# VHH binder against an SGNH hydrolase-type esterase domain: interface notes

## Sequences

The target is an SGNH hydrolase-type esterase domain-containing protein from Candidatus Saccharibacteria; the sequence shown may be one domain of it. The binder is a nanobody (VHH) of 112 residues. Both are numbered sequentially along the chain shown, so binder numbers do not follow an antibody numbering scheme.

Target sequence: MQPGRILIYGDSNVWGDKGFGENGALLGRYAAKQQWPNILQQLLGDEYDIIQAGLCGRTAGEYAEQMPYLGGKIGYEIALREASPVEGVIIALGVNDASHKSASDEQIVADLQWYSTYMRAYAADSENDMAGGGSVWYIAPAIAPVQCYAPLASKLQCINEKLRTTHTTISNPLNDHDDYAPDGIHFSLQGHRRMAQRVYEYYRGAI

Starting binder sequence: EVQLVESGGGLVQAGGSLRLSCVASGIDLDNHYLAWYRQPPGNERDWVATIYIAFTAYADSVKGRFTVSRDNAKNTLYLQMNSLEPEDTATYYCWDKLADIWGQGTLVTVSS

Backbone model:
Amino acid sequence: MQPGRILIYGDSNVWGDKGFGENGALLGRYAAKQQWPNILQQLLGDEYDIIQAGLCGRTAGEYAEQMPYLGGKIGYEIALREASPVEGVIIALGVNDASHKSASDEQIVADLQWYSTYMRAYAADSENDMAGGGSVWYIAPAIAPVQCYAPLASKLQCINEKLRTTHTTISNPLNDHDDYAPDGIHFSLQGHRRMAQRVYEYYRGAI
Amino acid sequence: EVQLVESGGGLVQAGGSLRLSCVASGIDLDNHYLAWYRQPPGNERDWVATIYIAFTAYADSVKGRFTVSRDNAKNTLYLQMNSLEPEDTATYYCWDKLADIWGQGTLVTVSS
């Protein structure tokens, strides 16, 4: 009778930012039905309840002392409490971290791993509404396969390889420049549809 | 307090070059979406150039002549303007999308 609640916690691509066109124009925000968490909700049906928590610019770690809300850890504590009880959490972060000059691969991996560590402690506290605990999955972060992003793509691949040795990751299906807006960071409508389908396939397989 | 301050504007003859700077204080510009806009006299503010991570984009009217860049160590966004034309005369503004803040502008006047 209770749908399985899934928190999707991420950045601008969970928020539905269209990014920038070839002419640099701000393209705005996708309509709710076009955002991949909501497409996933439609694919899963009433058996699941998707709680979407996206924030443009969100990082897994803490980099913006003057804008602390962009650091994902503080927001995660709040979002998890508001969404609880959850069957699982999908973490869709890392691109913004990896684009920081000062952020090492090891630090980014540790910051991503923290979300699972936090869930484990959160679920163990009987005062929290999380009996039974929840799973934490990570979407492997990716970027458009274009020359100007080759170093960043290589860094993201290294982070993903390290993370997947100890944590469950969902491989990123977005492997074509048409999966992205011209800025190479934000998902195109095709990218949103493909992401929703990949995550849906994982849930179908885990049943 | 978060601020953006443009500088480097001035009077230049057609065919000349200028380099504009936008210095940030109160935030680090590292990995921010940053843009240059310009407002010609008596007109609306027009987009000129964008830099975001490695992504750059330019208005058609400035492609090949203008280059946007960023120096994270100096917390500064640049606009290199070459082959200037009288139509480039405007007040130039920098914008940080993430912080949603604008600078006060720097005037560029291109004379024939």
């Amino acid at each position: 009778m209770q749908p399985g609640r899934i928190l999707i916690y991420g950045d601008s691509n969970v928020w539905g930012d269209k990014g920038f066109g070839e002419n640099g124009a701000l393209l705005g925000r996708y309509a709710a039905k076009q955002q991949w968490p909501n497409i996933l909700q439609q694919l899963l049906g009433d058996e699941y309840d998707i709680i979407q928590a996206g924030l443009c610019g969100r990082t897994a770690g803490e980099y913006a002392e003057q804008m602390p809300y962009l650091g994902g850890k503080i927001g995660y504590e709040i979002a998890l409490r508001e969404a609880s009880p959850v069957e699982g959490v999908i973490i869709a972060l890392g691109v913004n971290d990896a684009s920081h000059k000062s952020a090492s691969d090891e630090q980014i991996v540790a910051d991503l791993q923290w979300y699972s560590t936090y869930m484990r402690a959160y679920a163990a506290d009987s005062e929290n509404d999380m009996a039974g605990g929840g799973s934490v999955w990570y979407i492997a972060p990716a970027i458009a396969p274009v020359q100007c992003y080759a170093p960043l793509a290589s860094k993201l691949q290294c982070i993903n390889e390290k993370l997947r040795t100890t944590h469950t990751t969902i491989s990123n299906p977005l492997n074509d420049h048409d999966d992205y807006a011209p800025d190479g960071i934000h998902f195109s409508l095709q990218g949103h549809r493909r992401m929703a389908q990949r995550v849906y396939e994982y849930y179908r397989g885990a049943i | 307090e978060v601020q953006l301050v443009e500088s480097g504007g001035g009077l230049v003859q057609a065919g000349g070059s200028l380099r504009l700077s936008c210095v940030a204080s109160g935030i680090d510009l590292d990995n921010h979406y940053l843009a240059w806009y310009r407002q010609p006299p008596g007109n609306e503010r027009d987009w000129v150039a964008t830099i975001y991570i490695a992504f750059t984009a330019y208005a058609d009217s400035v492609k090949g002549r203008f280059t946007v860049s960023r120096d994270n160590a100096k917390n500064t966004l640049y606009l290199q303007m070459n082959s200037l034309e009288p139509e480039d005369t405007a007040t130039y503004y920098c914008w940080d999308k993430l912080a949603d803040i604008w600078g006060q502008g720097t005037l560029v006047t291109v004379s024939s």

## The site

SGNH hydrolases are a family of esterases and lipases named after four conserved residues: Ser, Gly, Asn and His. All structures and changes in binding on this page are computed; none has been measured.

The target surface mixes loops and helices. Target Phe20, Gly24 and Leu26 lie in one loop stretch, with the acidic Asp17 close by. Cys56, Gly57, Tyr63, Gln66 and Met67 form a second patch, His100 and Lys101 a third. Val95, Asn96, Ser99, Tyr149 and Leu152 are helical, and Ile185 and His186 sit in a further loop.

In the starting model, all three binder CDRs take part. In CDR1, Asp30 and Asn31 face target His100 and Ser99, while Tyr33 lies against Phe20. In CDR2, Tyr52, Ile53, Ala54 and Phe55 cover Tyr149, Ile185 and Phe20. In CDR3, Lys97 forms a salt bridge with target Asp17, and Leu98 sits on Met67 and Leu70. Each round below is compared with the reference, meaning the best design at that point.

## CDR1 and the tip of CDR3

Round 1 combines N31Q, Y33N and L98G. Predicted affinity decreases greatly, and the reference stays. Asn31 hydrogen-bonds to target Ser99 and to the backbone of Asn96, Tyr33 covers Phe20 and hydrogen-bonds to the backbone of Gly24, and Leu98 rests on Met67 and Leu70. The model does not settle on a reliable pose for the variant, so no new contacts can be compared. A likely factor is the loss of nonpolar surface at 33 and 98, though the three substitutions cannot be separated.

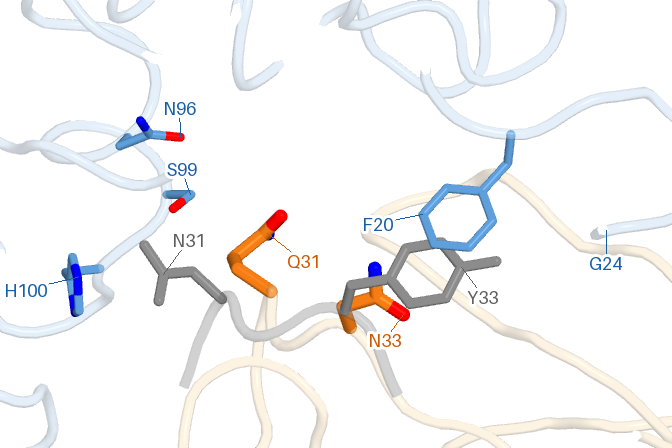
Close-up of N31Q and Y33N, with the old side chains in gray, the new ones in orange and target residues Phe20, Gly24, Asn96, Ser99 and His100 in blue. Here and below, any dashes link polar atoms that lie close in one sampled model; the text counts only contacts that most of the models share.

Round 2 pairs H32L in CDR1 with A99K in CDR3. Again predicted affinity falls by a large margin, so the reference is unchanged. Both original residues make only slight contact with target Met67. The variant has no dependable pose, but a charged lysine is probably a poor match for a nonpolar methionine. How much H32L contributes is unknown.

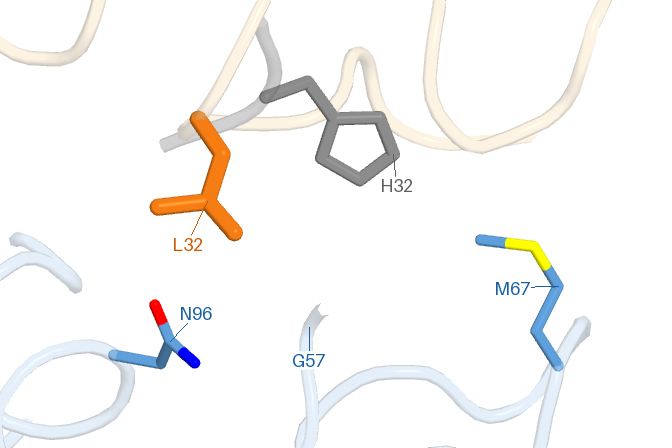
Close-up of H32L, with the variant laid onto the earlier design's pose, near target residues Gly57, Met67 and Asn96.

In round 3, three neighbours in CDR3 change together: K97Y, L98W and A99L. Predicted affinity decreases, and the substitutions are not kept. Lys97 pairs with target Asp17 and also touches Phe20 and Leu26; Tyr97 keeps only Leu26. Trp98 shifts from Met67 and Leu70 to Cys56 and Gly57, while Leu99 gains a firmer contact with Met67. Elsewhere, Asp30 loses its packing on His100 and Tyr52 its packing on His186. The missing salt bridge is a plausible cost, since neutral tyrosine cannot replace lysine's charge.

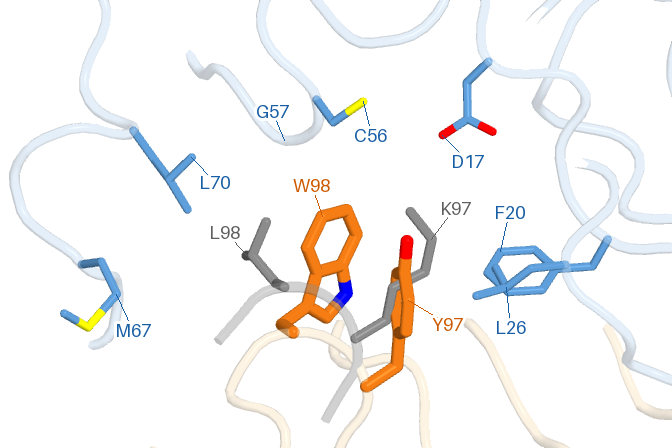
Close-up of K97Y and L98W, with target residues Asp17, Phe20, Leu26, Cys56, Gly57, Met67 and Leu70.

Round 4 brings in N31S, H32I and L98S. The result is a large predicted decrease in affinity, and the reference stands. Asn31 loses its amide, His32 becomes a purely nonpolar side chain, and Leu98 becomes small and polar. With no trustworthy pose to inspect, the contacts cannot show which change matters most. Serine at 98 offers little nonpolar surface to Met67 and Leu70, which may be part of the reason.

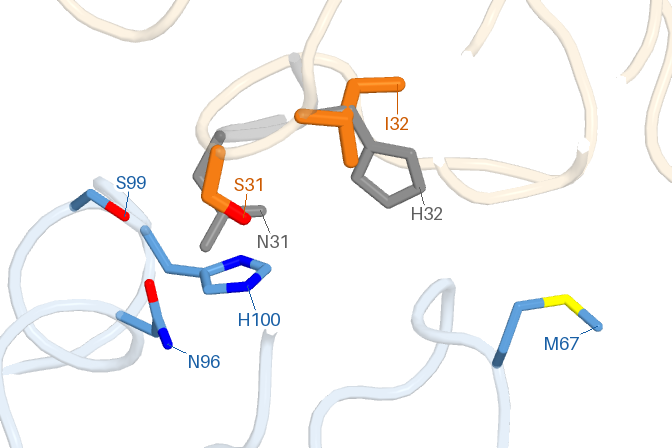
Close-up of N31S and H32I, with target residues Met67, Asn96, Ser99 and His100.

## The start of CDR1 and the Asp17 contact

Round 5 joins G26L and I27T, at the start of CDR1, to K97R in CDR3. Predicted affinity increases, and all three substitutions carry forward into the new reference. Gly26 hardly meets target Gln66, whereas Leu26 lies against it. Thr27 gives up most of Ile27's contact with the same glutamine. Arg97 keeps the salt bridge with Asp17 and the contacts with Phe20 and Leu26. Asp28 also gains a hydrogen bond to His100. The added side chain at 26 may help, but the round does not isolate it.

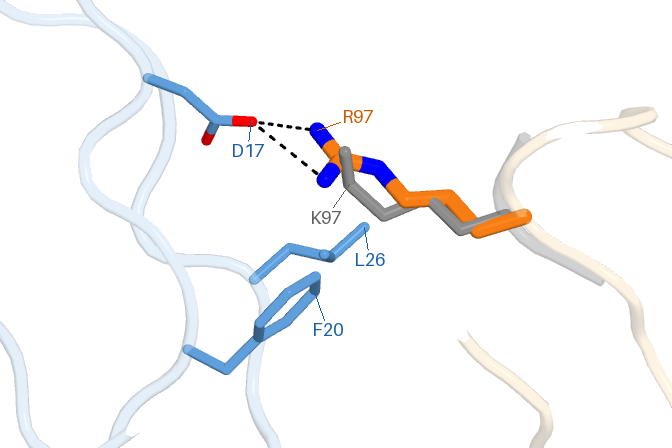
Close-up of K97R, with target residues Asp17, Phe20 and Leu26.

Round 6 takes two acids out of CDR1 with D28Q and D30L. Predicted affinity stays about the same, and the reference is retained. Asp28 hydrogen-bonds to target His100, and Asp30 to the backbone of Lys101. Gln28 meets His100 only lightly, and Leu30 finds no steady partner. Tyr33 loses its bond to the backbone of Gly24, yet His32 gains one to Tyr63 and Thr50 now touches Phe20. These gains may offset the losses.

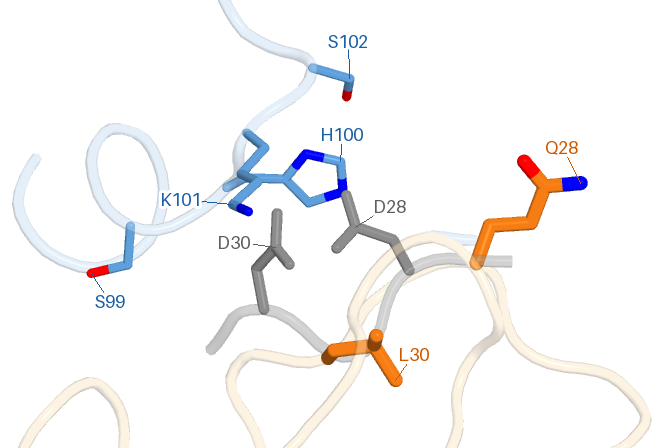
Close-up of D28Q and D30L, with target residues Ser99, His100, Lys101 and Ser102.

## CDR1 and CDR2 around Phe20

Round 7 tests T27S with two CDR2 changes, T50V and Y52R. Predicted affinity decreases, so none is adopted. Ser27 makes as little contact as Thr27, and Val50 gains packing on target Phe20. The larger change is at 52: Tyr52 covers Phe20, Ile185 and His186, while Arg52 keeps only Ile185 and adds a hydrogen bond to Asn96. Swapping an aromatic ring for a flexible, charged chain is a reasonable suspect, though not an isolated one.

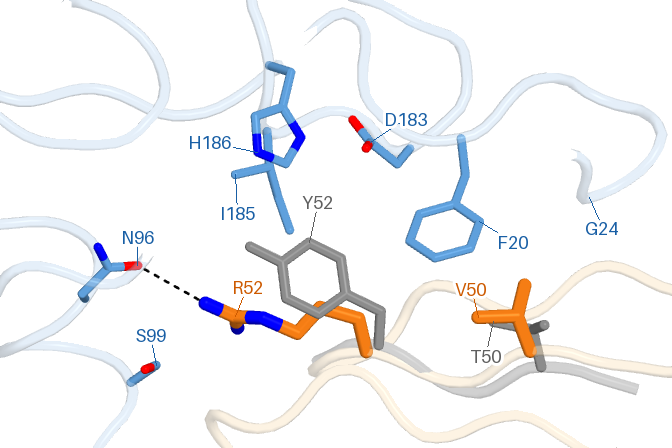
Close-up of T50V and Y52R, with target residues Phe20, Gly24, Asn96, Ser99, Asp183, Ile185 and His186.

Round 8 returns to both loops with T27I, L98S and A99L. Predicted affinity drops greatly, and the reference is kept. Here Leu98 sits on target Leu70 and Ala99 on Met67, while Thr27 lies at the edge. No reliable pose emerges for the variant. Polar Ser98 is again poorly suited to a nonpolar partner, but the other two changes may contribute.

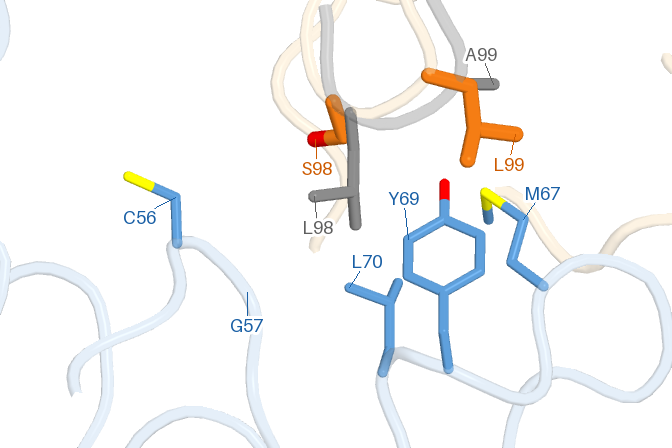
Close-up of L98S and A99L, with the variant laid onto the earlier design's pose, near target residues Cys56, Gly57, Met67, Tyr69 and Leu70.

Round 9 makes D28F and Y33M, both in CDR1. There is little change in predicted affinity, and the reference does not move. Phe28 loses Asp28's hydrogen bond to target His100 and finds no steady contact. Met33 stays on Phe20 but gives up the bond to the backbone of Gly24. Asn31 meanwhile gains a bond to the backbone of Gly57. Phe20 apparently accepts a flexible nonpolar chain as well as a ring.

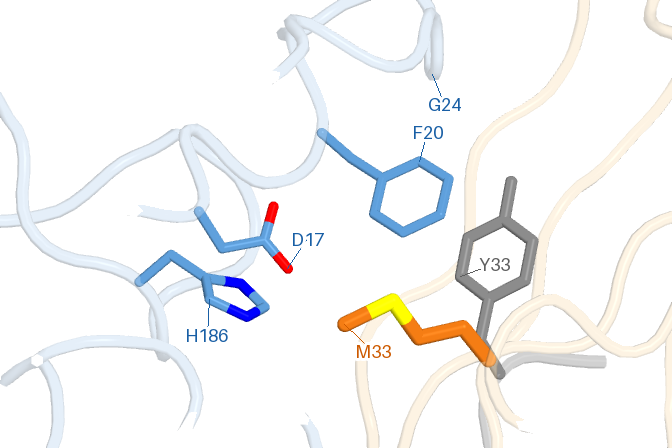
Close-up of Y33M, with target residues Asp17, Phe20, Gly24 and His186.

Round 10 pairs T27I with N31S. Predicted affinity decreases and the reference remains. Ile27 still makes only marginal contact, now with target Gln66 and Met67. Ser31 keeps the hydrogen bond to His100 but not Asn31's packing on it, as expected for a shorter side chain. Asp28 also loses its contacts with His100, so the His100 side is weaker overall.

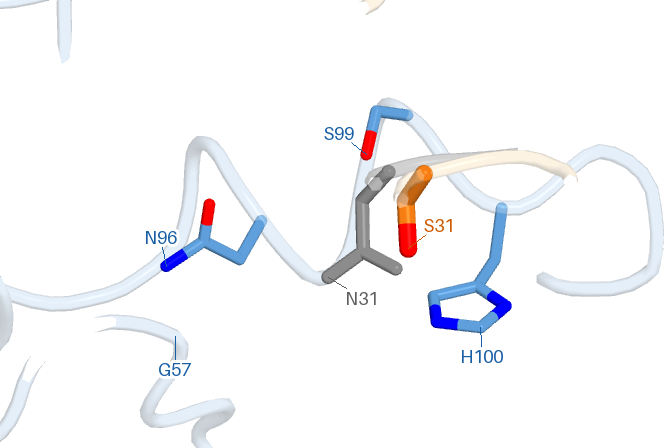
Close-up of N31S, with target residues Gly57, Asn96, Ser99 and His100.

## Position 31 and the CDR2 face

Round 11 introduces two rings, N31H in CDR1 and I53F in CDR2. Predicted affinity increases, and both carry forward as part of the new reference. His31 lies against target Gly57, Asn96 and His100 and hydrogen-bonds to Ser99. Phe53 keeps Ile53's contacts with Ser99, Tyr149 and Ile185 and adds Val95 and Leu152. The larger nonpolar surface at 53 is a likely contributor, but the round does not separate it from His31.

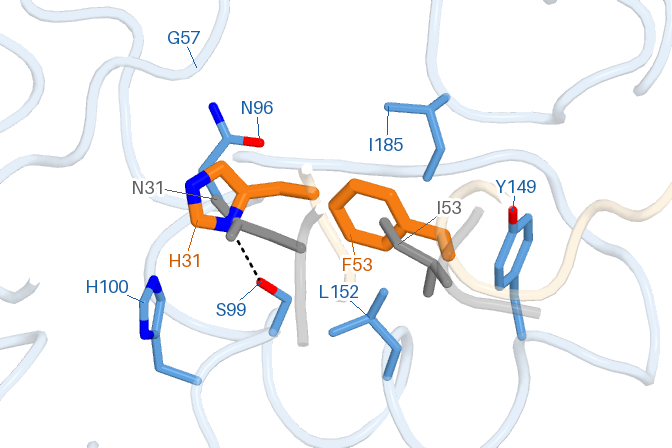
Close-up of N31H and I53F, with target residues Gly57, Asn96, Ser99, His100, Tyr149, Leu152 and Ile185.

Round 12 places Y33E beside F55Y. Predicted affinity is essentially level, so the reference is not replaced. In the reference, Tyr33 hydrogen-bonds to target Asp17 and His186 and touches Phe20 and Leu26; Glu33 keeps only Phe20. Tyr55 retains Phe55's contacts with Phe20, Pro182 and Asp183 but loses Gly24. Despite the shorter contact list, the prediction shows no clear penalty, and the contacts do not say why.

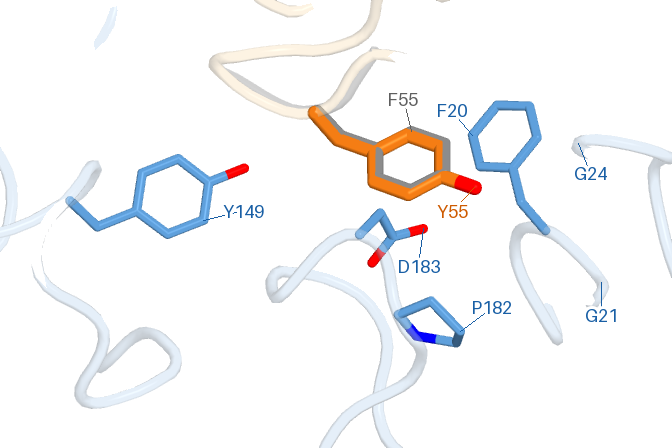
Close-up of F55Y, with target residues Phe20, Gly21, Gly24, Tyr149, Pro182 and Asp183.

Round 13 changes Y52W and F55E in CDR2 and L98V in CDR3. Predicted affinity decreases greatly, leaving the reference as it is. Tyr52 covers target Phe20, Asp183, Ile185 and His186, Phe55 lies on Phe20 and Pro182, and Leu98 now sits on Cys56 and Gly57. The variant yields no reliable pose. Glu55 would place a negative charge where a ring meets Phe20 and nearby Asp183, a probable but unisolated problem.

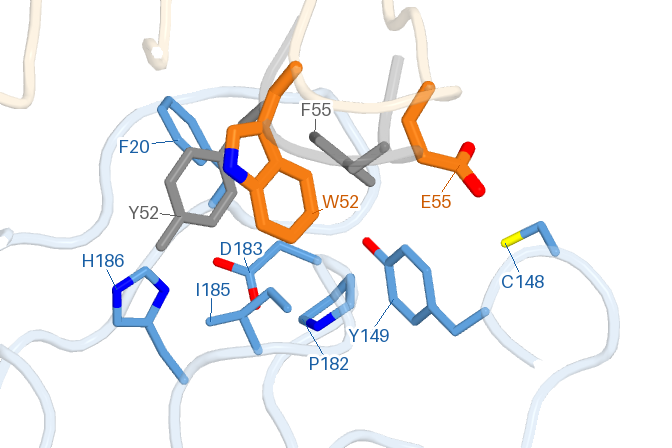
Close-up of Y52W and F55E, with target residues Phe20, Cys148, Tyr149, Pro182, Asp183, Ile185 and His186.

Round 14 spans all three loops with Y33G, F53H and L98F. The predicted loss of affinity is large, and the reference holds. Gly33 has no side chain to cover target Phe20, and His53 is more polar than the phenylalanine it replaces among Val95, Tyr149, Leu152 and Ile185. Less nonpolar contact is the simplest explanation, but there is no dependable pose to confirm it. The share due to L98F is unclear.

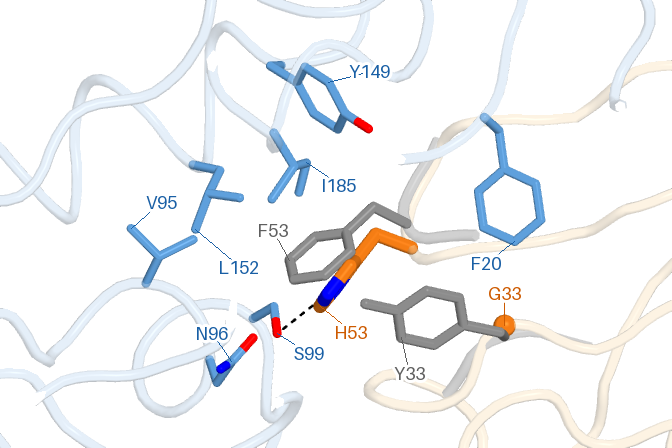
Close-up of Y33G and F53H, with target residues Phe20, Val95, Asn96, Ser99, Tyr149, Leu152 and Ile185.

Round 15 stays within CDR2 and combines T50V, Y52R and F53L. Predicted affinity again decreases greatly, and the reference is unchanged. Val50 keeps its place on target Phe20. Arg52 loses Phe20, Asp183 and His186, gaining a hydrogen bond to Asn96. Leu53 touches only Ser99 and Ile185, without Val95, Tyr149 or Leu152. The losses at 52 and 53 together probably outweigh a new salt bridge between Asp30 and Lys101.

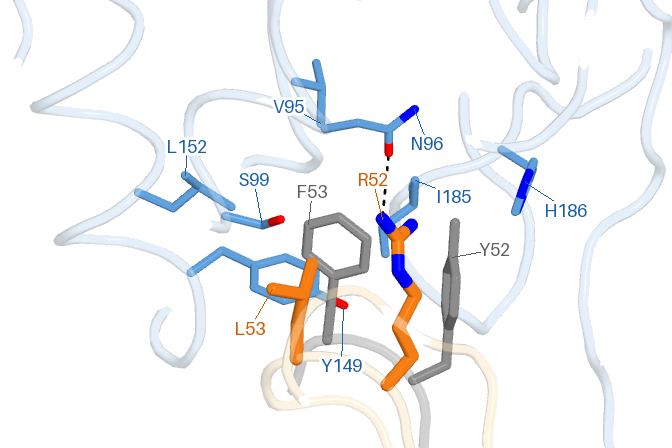
Close-up of Y52R and F53L, with target residues Val95, Asn96, Ser99, Tyr149, Leu152, Ile185 and His186.

## Positions 28 and 33, then the middle of CDR2

Round 16 pairs D28Q with Y33E in CDR1. Predicted affinity increases, and both substitutions join the reference. Gln28 keeps the hydrogen bond to target His100 and adds packing on Tyr63. Glu33 stays on Phe20 but loses Tyr33's bonds to Asp17 and His186, and its negative charge lies close to that of Asp17. That proximity should be unfavorable, so the contacts at 33 do not explain the gain; the new contact at 28 may help.

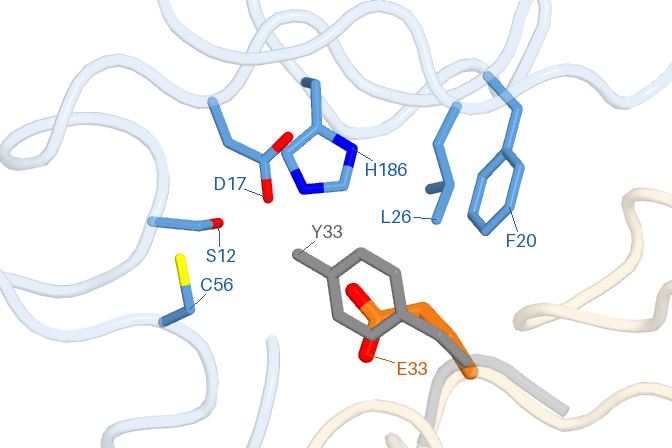
Close-up of Y33E, with target residues Ser12, Asp17, Phe20, Leu26, Cys56 and His186.

Round 17 changes T50L and Y52V, both in CDR2. Predicted affinity remains about the same, and the reference stays in place. Leu50 still packs on target Phe20. Val52 keeps Phe20 and Ile185 but loses Asp183 and His186, while Phe53 gains Ile143 and Arg97 regains Phe20. Nonpolar contact seems largely preserved, which may be why the prediction barely moves.

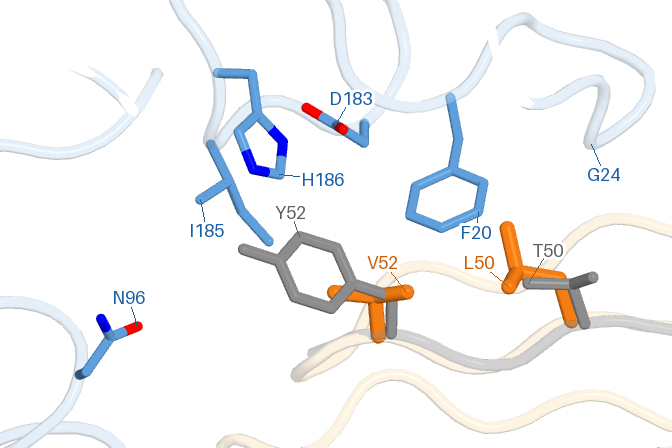
Close-up of T50L and Y52V, with target residues Phe20, Gly24, Asn96, Asp183, Ile185 and His186.

## The final design

The best design overall is the reference from round 16. It differs from the start by G26L, I27T, D28Q, N31H, Y33E, I53F and K97R. Its predicted affinity is far higher than the starting design's, and its modelled interface carries moderate confidence.

Final binder sequence: EVQLVESGGGLVQAGGSLRLSCVASLTQLDHHELAWYRQPPGNERDWVATIYFAFTAYADSVKGRFTVSRDNAKNTLYLQMNSLEPEDTATYYCWDRLADIWGQGTLVTVSS

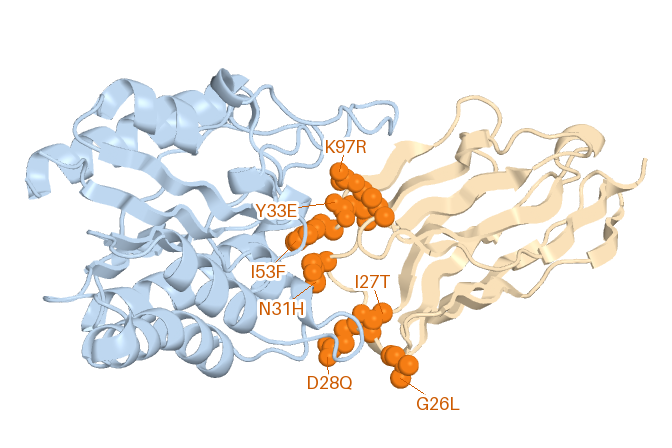
The whole final complex, with the target in pale blue, the binder in pale orange and the side chains that differ from the start shown as orange spheres.

## What this target wants from a binder

The predictions favor a broad, mostly nonpolar contact held in place by a few polar ones. In CDR2, position 53 calls for a large nonpolar ring: Phe53 reaches target Val95, Tyr149, Leu152 and Ile185, and the rounds that replace it with His or Leu both fall sharply, though alongside other changes. Position 55 suits an aromatic residue against Phe20 and Pro182; Tyr appears tolerable, while Glu occurs only in a failed combination. At 52, Tyr or Val seems acceptable, whereas both rounds with Arg decline. Position 50 looks permissive, since Leu costs little and Val appears only beside Y52R.

In CDR3, position 97 wants a positive charge for target Asp17, with Arg a good choice. Leu98 is best left alone: every round that changes it loses predicted affinity, always in company with other substitutions. Ala99 is also best kept small, as Lys and Leu appear only in declining rounds.

In CDR1, His31 looks well suited to the surface around Gly57, Asn96 and His100, while Gln and Ser fare poorly in their combinations. Leu26 and Gln28 belong to improved designs, but their separate contributions are unknown. At 33, Tyr, Met and Glu all keep contact with Phe20, whereas Asn and Gly coincide with large losses. Glu33 remains a puzzle beside Asp17, and is better treated as tolerated here than as a general rule.

The main things to avoid are shrinking or polarizing the side chains at 53 and 98, removing the positive charge at 97, and placing a charge at 52 or 55. Because nearly all of this evidence comes from combined substitutions, single changes at 31, 33, 53 and 98 would be the most informative next tests.